# Reshaping a minibinder against a bacterial STAS domain-containing protein

The target is a bacterial STAS domain-containing protein, possibly just one domain of it: MLKLLLRDGEAFEGETALDLVRAMKGASMLSDVKDVLHYVAAVQGRLKEIEGIELTLTGEKLDDRCESFARELERLGLARLQHLSGADLDQVEHMVRETARLLNAGDLPGAWKFLRPKLRLTPDELGELDRRVGLHTKKED

The starting design is a 72-residue minibinder: MVEEIKEKLEEYFKMGNVEEYAKEIRRLTKEVKANADKFSEEEREEIKEIIEDALADLILLAYLEKKKKESQ

Folding the sequences together gives this model.
Amino acid sequence: MLKLLLRDGEAFEGETALDLVRAMKGASMLSDVKDVLHYVAAVQGRLKEIEGIELTLTGEKLDDRCESFARELERLGLARLQHLSGADLDQVEHMVRETARLLNAGDLPGAWKFLRPKLRLTPDELGELDRRVGLHTKKED
Amino acid sequence: MVEEIKEKLEEYFKMGNVEEYAKEIRRLTKEVKANADKFSEEEREEIKEIIEDALADLILLAYLEKKKKESQ
């Protein structure tokens, strides 16, 4: 399962990169272009001509091409691509190890500074921890 | 499975020992990662959220422990 969040707040989902780009095409002003490959090429061309932004697309197979397209949008800061897979567990393990290391070193401010931007807490939950921890290395009182 | 992880972390959090809680979070994370192929993608996402919440609770416990040491 993949999710793509555009800068304007629009989000699209798909089980594959192909399904994701199909959803994007279907919601776009380019929805009537022949197929997904033509849609990707049209977006590539418009970004270059209008924004001066170059997408470097790879892959010959349809799904590979769509994955390259989504990755390029993320690389250029035009979207965020989320993979809902076991790779997130590797990321979480890194968070656990680094947080533990910093706490064992007695660096509570460092541990919170490292962890805070990675948590998916509500604004209220984040604010509560910020107040309680009193370790506002970034907040500036 | 997923409920067992959540219950175990809640149990350790109630103990209030920062060092033991951190060890248990790390142990469970390694166990889940070693057995990642036995969980659905939905279960993996849920586990990720549970562990993230546990890390936030660990920060809170560490803060509370520091405040207790500072009290008279």

The site is mostly helical. The target offers a nonpolar stretch that includes Val92, Met95, Val96, Leu103, Leu108 and Leu115, with acidic Asp90 and Glu93 and basic Arg120 and Arg132 around it. The binder meets this surface with its second and third helices.

All structures and binding effects described here are computed, not measured. Each candidate adds mutations to the incumbent, the best design so far, and is compared with it.

## 1. L55Y/I59V

With L55Y/I59V, predicted binding goes down sharply. Both positions lie on binder helix 3. In the incumbent, Leu55 nestles among target Met95, Val96, Thr99 and Leu115, while Ile59 meets target Leu108, Ala111, Trp112 and Leu115. The candidate cannot be placed reliably on the target, so its contacts are unknown. Tyrosine may crowd the first patch, and valine may underfill the second. The starting design remains the incumbent.

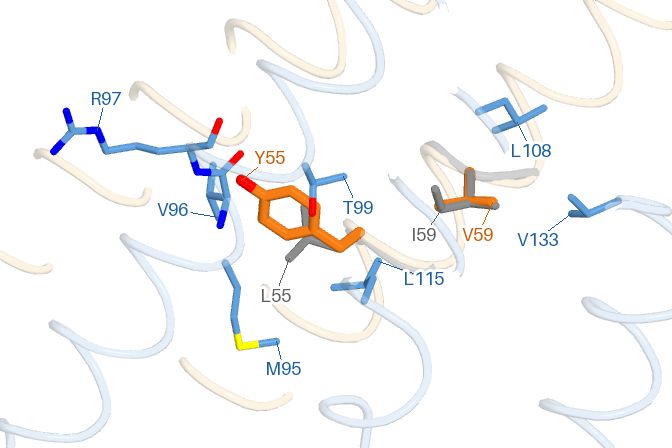
L55Y/I59V laid onto the earlier pose, with old side chains gray, new ones orange and target residues blue, including Met95, Val96, Leu108 and Leu115. Each close-up shows one of several predicted models, with close polar atoms joined by dashes; the text goes by what most predictions agree on, which may be fewer bonds.

## 2. E45L/Y63W

Candidate E45L/Y63W is predicted to be on par with the incumbent. On helix 3, binder position 45 trades a salt bridge with target Arg120 for nonpolar contact with target Leu84. Binder Tyr63 rests against target Arg132 and Val133, whereas tryptophan meets Leu108 and Arg132 and hydrogen-bonds to the latter's backbone. Gains and losses may cancel, and neither mutation is kept.

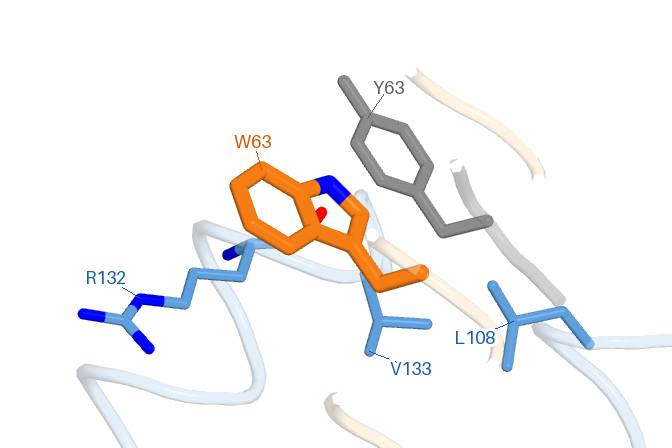
Y63W with target Leu108, Arg132 and Val133.

## 3. E52L/Y63F

If the binder carries E52L/Y63F, it is expected to bind less strongly. Binder Glu52, on helix 3, lies against target Met95 and Leu119 and pairs with Arg120. Leucine retains only Met95. Binder Phe63 keeps the tyrosine's partners and adds target Leu108 and His136. Losing a polar group beside Arg120 is a plausible cost, though the two effects cannot be separated. The incumbent stays.

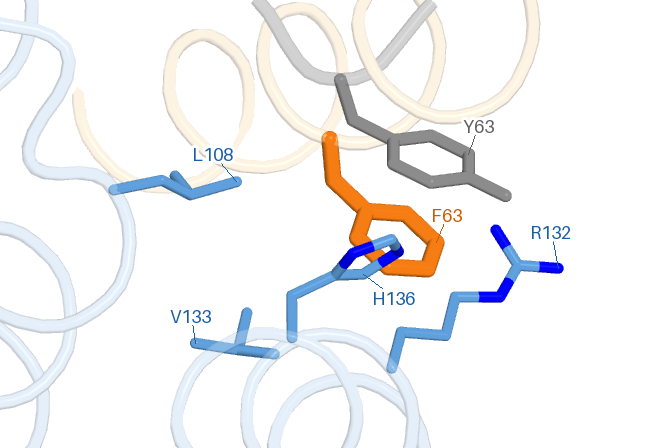
Y63F with target Leu108, Arg132, Val133 and His136.

## 4. A22M/K66R

The binder receives A22M/K66R, and the predicted outcome is an improvement. Binder Ala22, on helix 2, has no lasting contact, but the longer, flexible methionine reaches target Ala100 and Leu103. On helix 3, Lys66 only grazes target Leu108, while arginine settles against it and hydrogen-bonds to the backbone of target Gly106. Either gain could explain the result. Both mutations enter the new incumbent.

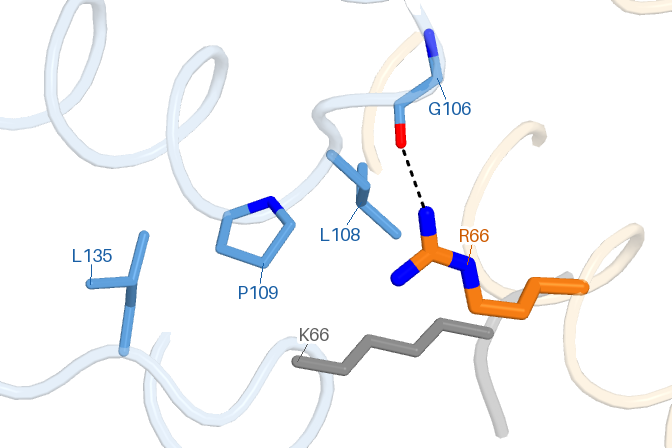
K66R with target Gly106, Leu108, Pro109 and Leu135.

## 5. S40E/L55I

With S40E/L55I, predicted binding goes down. Binder position 40 sits in a loop and makes no consistent contact as either residue. Binder Ile55 keeps leucine's target neighbors, Met95, Val96, Thr99 and Leu115, so the contacts do not explain the decline. Isoleucine branches closer to the backbone and may fit the same space less comfortably. The pair is dropped.

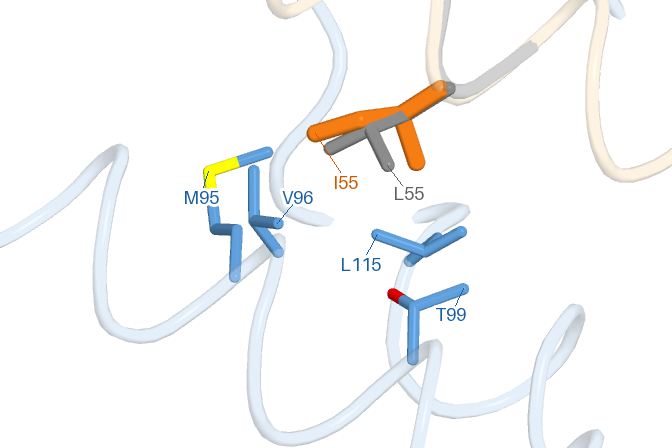
L55I with target Met95, Val96, Thr99 and Leu115.

## 6. K33R/L64E

Candidate K33R/L64E is predicted to bind more tightly than the incumbent. Binder Arg33, on helix 2, preserves lysine's salt bridges to target Asp90 and Glu93. On helix 3, Glu64 brushes target Arg132 and His136, where leucine has no regular partner.

Elsewhere, binder Ala56 and Leu60 gain target Leu129, and binder Ala62 gains Leu108, while binder Ile59 loses Leu108 and Tyr63 loses Arg132. The benefit might come from arginine's broader charged group, an acid near Arg132 or a reseating of helix 3. Both mutations are carried forward.

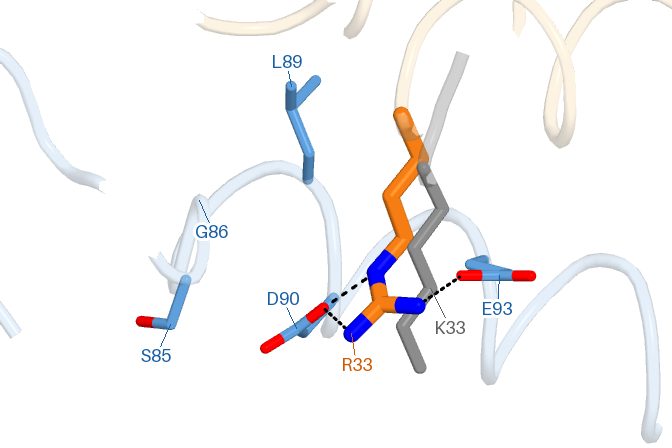
K33R with target Gly86, Leu89, Asp90 and Glu93.

## 7. E45Q/E49Y

If the binder carries E45Q/E49Y, it is expected to bind less strongly. Neutral Gln45 gives up the salt bridge to target Arg120. A helical turn away, binder Tyr49 leans on that arginine, which Glu49 only skims. Binder Glu52 also loses its bridge to Arg120, and Ala56 leaves target Leu129. An aromatic contact seems a poor exchange for so much charge pairing. Neither mutation is kept.

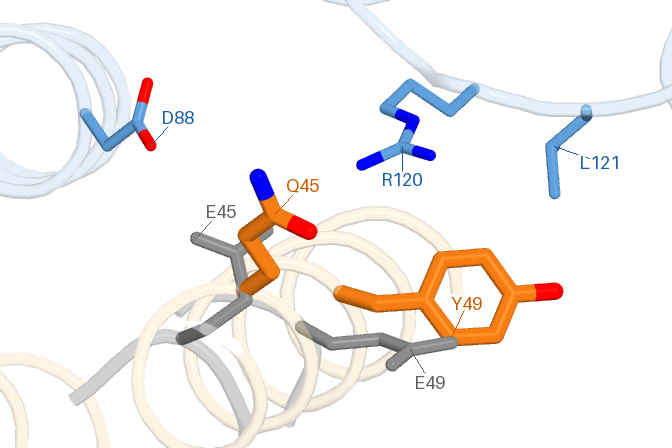
E45Q/E49Y with target Asp88, Arg120 and Leu121.

## 8. R33M/L55E

The binder receives R33M/L55E, and the predicted outcome is a decline. Binder Met33 touches target Leu89, Asp90 and Glu93 but cannot form arginine's salt bridges. Binder Glu55 hydrogen-bonds to target Thr99, yet loses Met95 and puts a charge beside nonpolar Val96 and Leu115. Stripping water from a carboxylate is costly, and a hydrogen bond may not repay it. Either mutation could be responsible, and the incumbent stands.

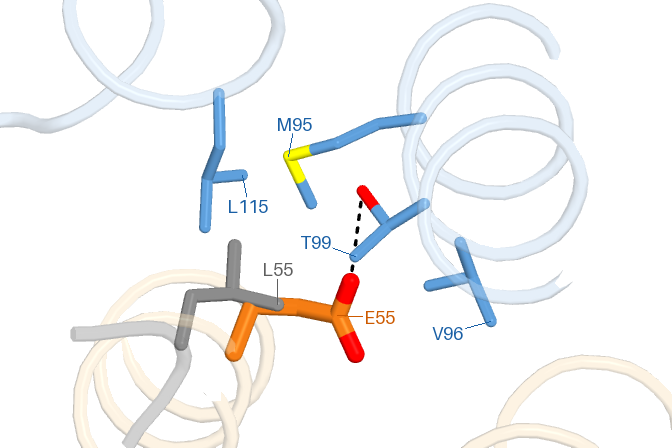
L55E with target Met95, Val96, Thr99 and Leu115.

## 9. E45L/D53A

With E45L/D53A, predicted binding goes down. Binder Leu45 forfeits the salt bridge with target Arg120 and only grazes Asp88. Also on helix 3, Ala53 loses aspartate's faint contact with target Leu121. Binder Lys48 gains a hydrogen bond to target Gln91, but Glu52 loses its bridge to Arg120. As in candidate 7, removing several acids near this arginine may leave it poorly partnered. The pair is set aside.

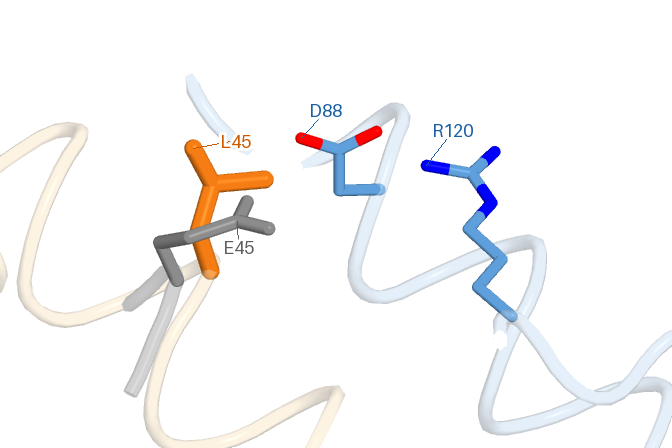
E45L with target Asp88 and Arg120.

## 10. K30A/D37I

Candidate K30A/D37I is predicted to match the incumbent. Both positions are on binder helix 2. Ala30 loses only a glancing contact with target Glu93. Ile37, replacing an unengaged aspartate, meets target Lys3 and Leu5 and forms a backbone hydrogen bond with target Gln82. These additions outside the main site bring no evident net benefit, and the incumbent stays.

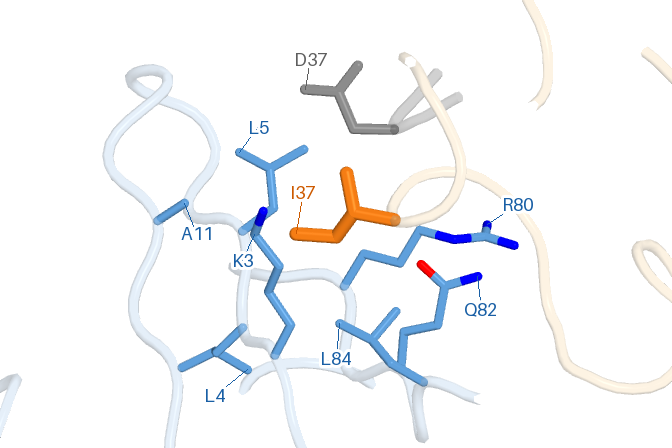
D37I with target Lys3, Leu5, Gln82 and nearby residues.

## 11. R44E/L55A

If the binder carries R44E/L55A, it is expected to bind less strongly. Binder position 44, on helix 3, still touches target Leu89 despite the charge reversal. Ala55 retains target Leu115 but falls short of Met95, Val96 and Thr99, and binder Ala56 and Leu60 both lose target Leu129. A gap in the middle of the interface is a likely cause, although an acid near target Asp88 could also hurt. Neither mutation is kept.

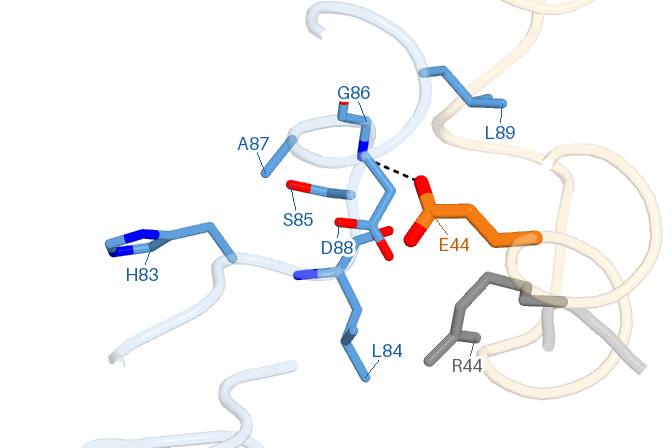
R44E with target Leu84, Gly86, Asp88 and Leu89.

## 12. K30Y/E70L

The binder receives K30Y/E70L, and predicted binding is essentially unchanged. Binder Tyr30 skims target Glu93 just as lysine does, and position 70, near the end of helix 3, has no stable partner before or after. Binder Arg33 picks up target Gly86 and Leu89, including a hydrogen bond to the Gly86 backbone. The mutated positions appear too peripheral to matter much. The incumbent remains.

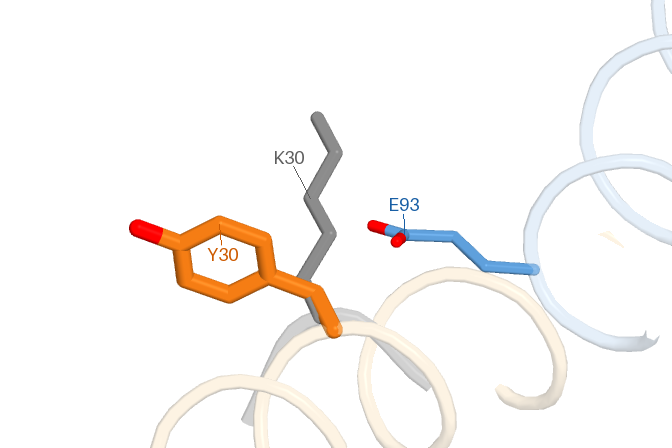
K30Y with target Glu93.

## 13. V32I/E52W

With V32I/E52W, predicted binding goes down. On binder helix 2, Ile32 meets target Leu89 as valine does. Binder Trp52 keeps target Met95 and lies against Arg120, but the salt bridge is gone. A new bridge from binder Lys48 to target Asp88 does not rescue the candidate. A bulky ring may suit the surroundings of Arg120 less well than a flexible polar side chain. The pair is dropped.

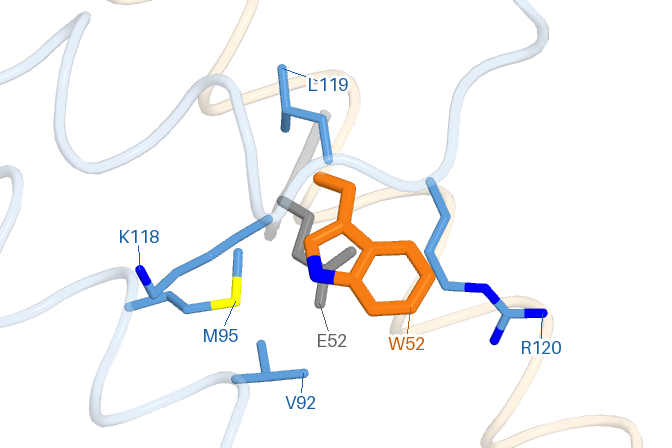
E52W with target Met95, Lys118, Leu119 and Arg120.

## 14. S40A/E52G

Candidate S40A/E52G is predicted to bind more loosely than the incumbent. Binder loop position 40 again stays out of the interface. Gly52 has no side chain to pair with target Arg120 and makes only faint contact with Met95, Leu115 and Leu119. Binder Ala56 and Leu60 also lose target Leu129. Glycine may both remove a useful polar group and destabilize helix 3. The incumbent stands.

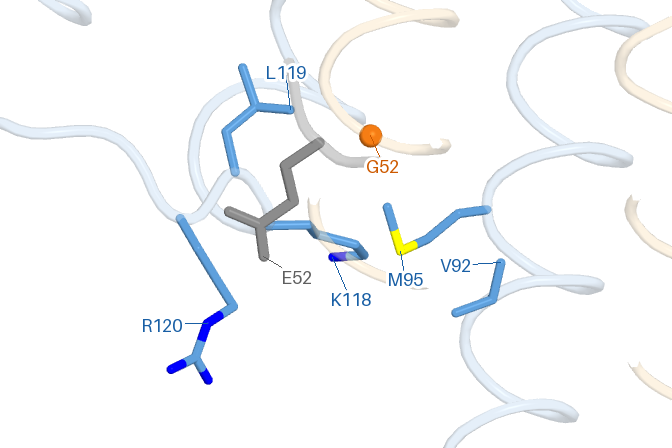
E52G with target Met95, Lys118, Leu119 and Arg120.

## 15. L55I/K67L

If the binder carries L55I/K67L, it is expected to bind less strongly. This time binder Ile55 loses target Met95, as does binder Glu52. Farther along helix 3, Leu67 hardly reaches target His136, on which lysine rests. Isoleucine at 55 now accompanies a decline in two different pairings, suggesting that shape matters here as well as hydrophobicity, though neither candidate isolates it. Both mutations are discarded.

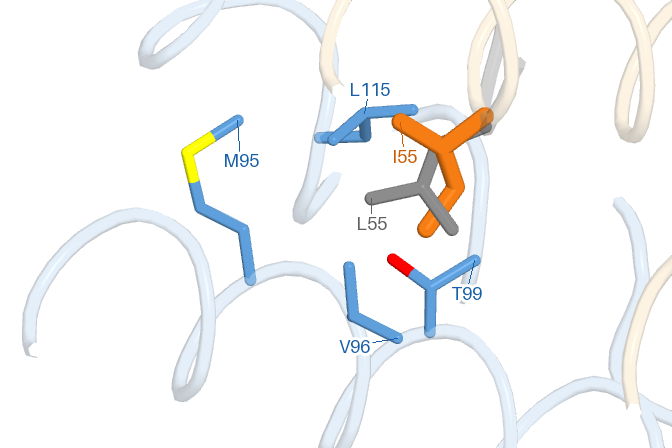
L55I among target Met95, Val96, Thr99 and Leu115.

## 16. R26F/E41I

The binder receives R26F/E41I, and the predicted outcome is no real change. On helix 2, Phe26 keeps target Val96 and lies against Arg97, removing a close approach of positive charges. On helix 3, Ile41 replaces an unengaged glutamate, touches target Leu81 and His83, and shares a main-chain hydrogen bond with Leu81. These favorable-looking contacts do not explain the flat result. The incumbent stays.

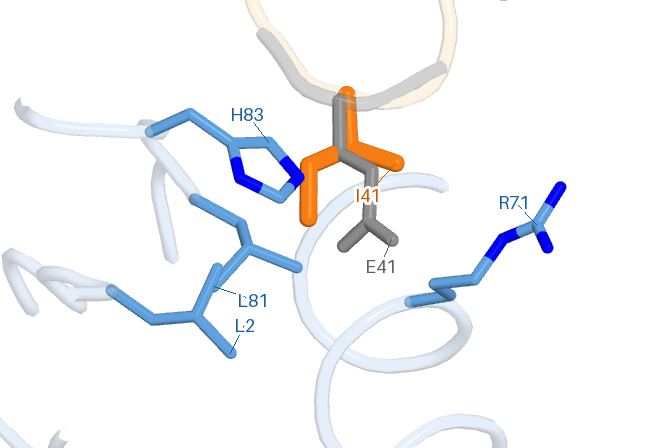
E41I, with the old binder laid onto the new pose, beside target Leu2, Arg71, Leu81 and His83.

## 17. E45Q/Y63L

With E45Q/Y63L, predicted binding goes up. Binder Tyr63 touches target Leu108, Val133, His136 and Thr137. The smaller leucine keeps Leu108 and Val133 and exchanges the others for Arg132, perhaps sitting more snugly.

Binder Gln45 loses its salt bridge to target Arg120, but that arginine remains well partnered: binder Glu52 and Asp53 pair with it, and Glu49 gains a backbone hydrogen bond to it. This may be why losing Glu45 is tolerated here, in contrast to candidates 7 and 9, which also remove a neighboring acid. Neither mutation can take sole credit, and both join the incumbent.

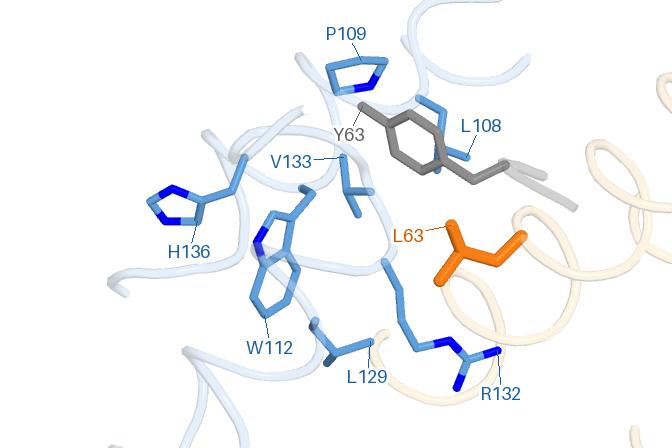
Y63L with target Leu108, Trp112, Arg132, Val133 and His136.

## 18. K30R/L63Y

Candidate K30R/L63Y is predicted to bind more loosely than the incumbent. Binder Arg30, like lysine, only brushes target Glu93. The restored Tyr63 leaves target Arg132 and returns to His136 and Thr137, while binder Glu49 and Asp53 lose their links to target Arg120. Since little changes at position 30, this near-reversal supports the inference that leucine suits position 63 better than tyrosine. The incumbent remains.

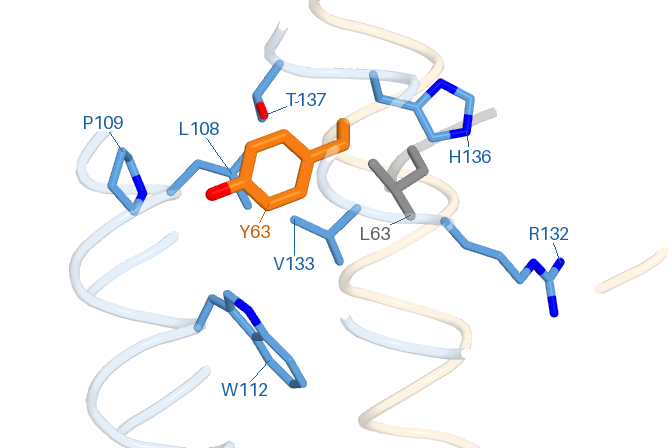
L63Y with target Leu108, Arg132, Val133, His136 and Thr137.

## 19. K30R/E52Q

If the binder carries K30R/E52Q, it is expected to bind about as strongly. Binder Arg30 drops lysine's faint contact with target Glu93. Gln52 gives up the salt bridge but stays against target Arg120 and hydrogen-bonds to the backbone of Lys118. Binder Glu49 loses its backbone hydrogen bond with Arg120, and Ala56 gains target Leu121. Unlike leucine, tryptophan or glycine, glutamine preserves glutamate's length and a polar tip, which may matter more here than charge itself. Neither mutation is kept.

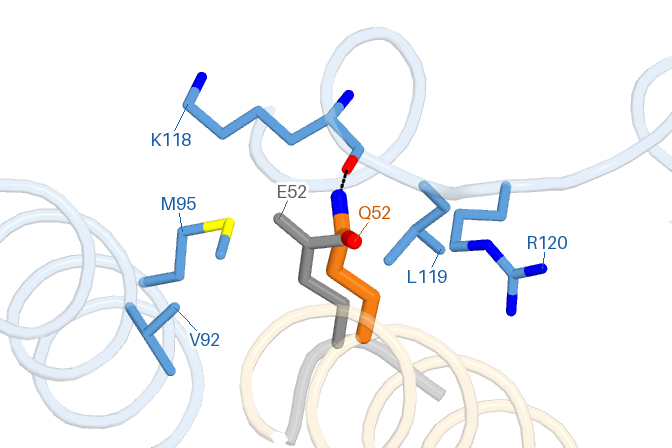
E52Q with target Met95, Lys118, Leu119 and Arg120.

## The resulting design

The best design is candidate 17, which carries A22M/K33R/E45Q/Y63L/L64E/K66R. It is predicted to bind far better than the starting design, and its interface is modelled with confidence.

Its sequence is: MVEEIKEKLEEYFKMGNVEEYMKEIRRLTKEVRANADKFSEEERQEIKEIIEDALADLILLALEERKKKESQ

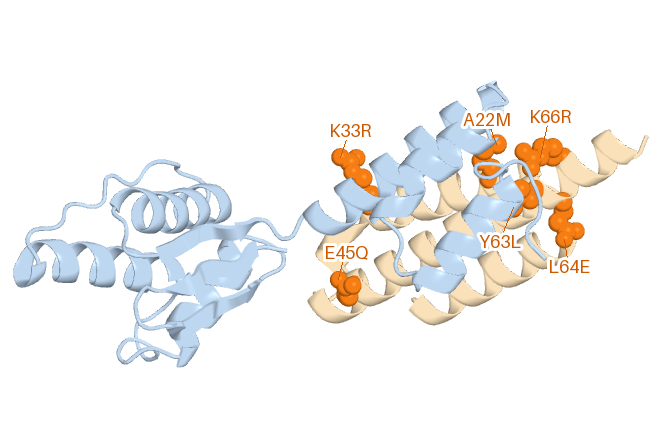
The whole final complex, with the target pale blue, the binder pale orange and side chains that differ from the start as orange spheres.

## What this target wants from a binder

The predictions favor a closely fitted aliphatic core. Binder Leu55 occupies the patch formed by target Met95, Val96, Thr99 and Leu115, and every candidate that replaces it, whether with tyrosine, isoleucine, glutamate or alanine, fares worse. Binder Ile25, Ile51, Leu58, Ile59 and Leu60 extend this surface. The best model also has a long nonpolar side chain at 22, reaching target Ala100 and Leu103, and a compact leucine at 63, beside target Leu108 and Val133.

Around that core, the predictions favor matched polar groups. Binder Arg33 faces target Asp90 and Glu93, binder Arg44 pairs with target Asp88, and binder Arg66 ends up hydrogen-bonded to the backbone of target Arg132 and Val133. Target Arg120 appears best served by acids at binder positions 49 and 53, with glutamate or glutamine at 52.

Because the mutations come in pairs, each preference is an inference. Taken together, the predictions argue against reshaping or charging position 55, placing a hydrophobic residue or glycine at 52, and removing several acids around target Arg120 at once. They show no net reward for hydrophobic additions at peripheral binder positions 30, 37, 41 and 70.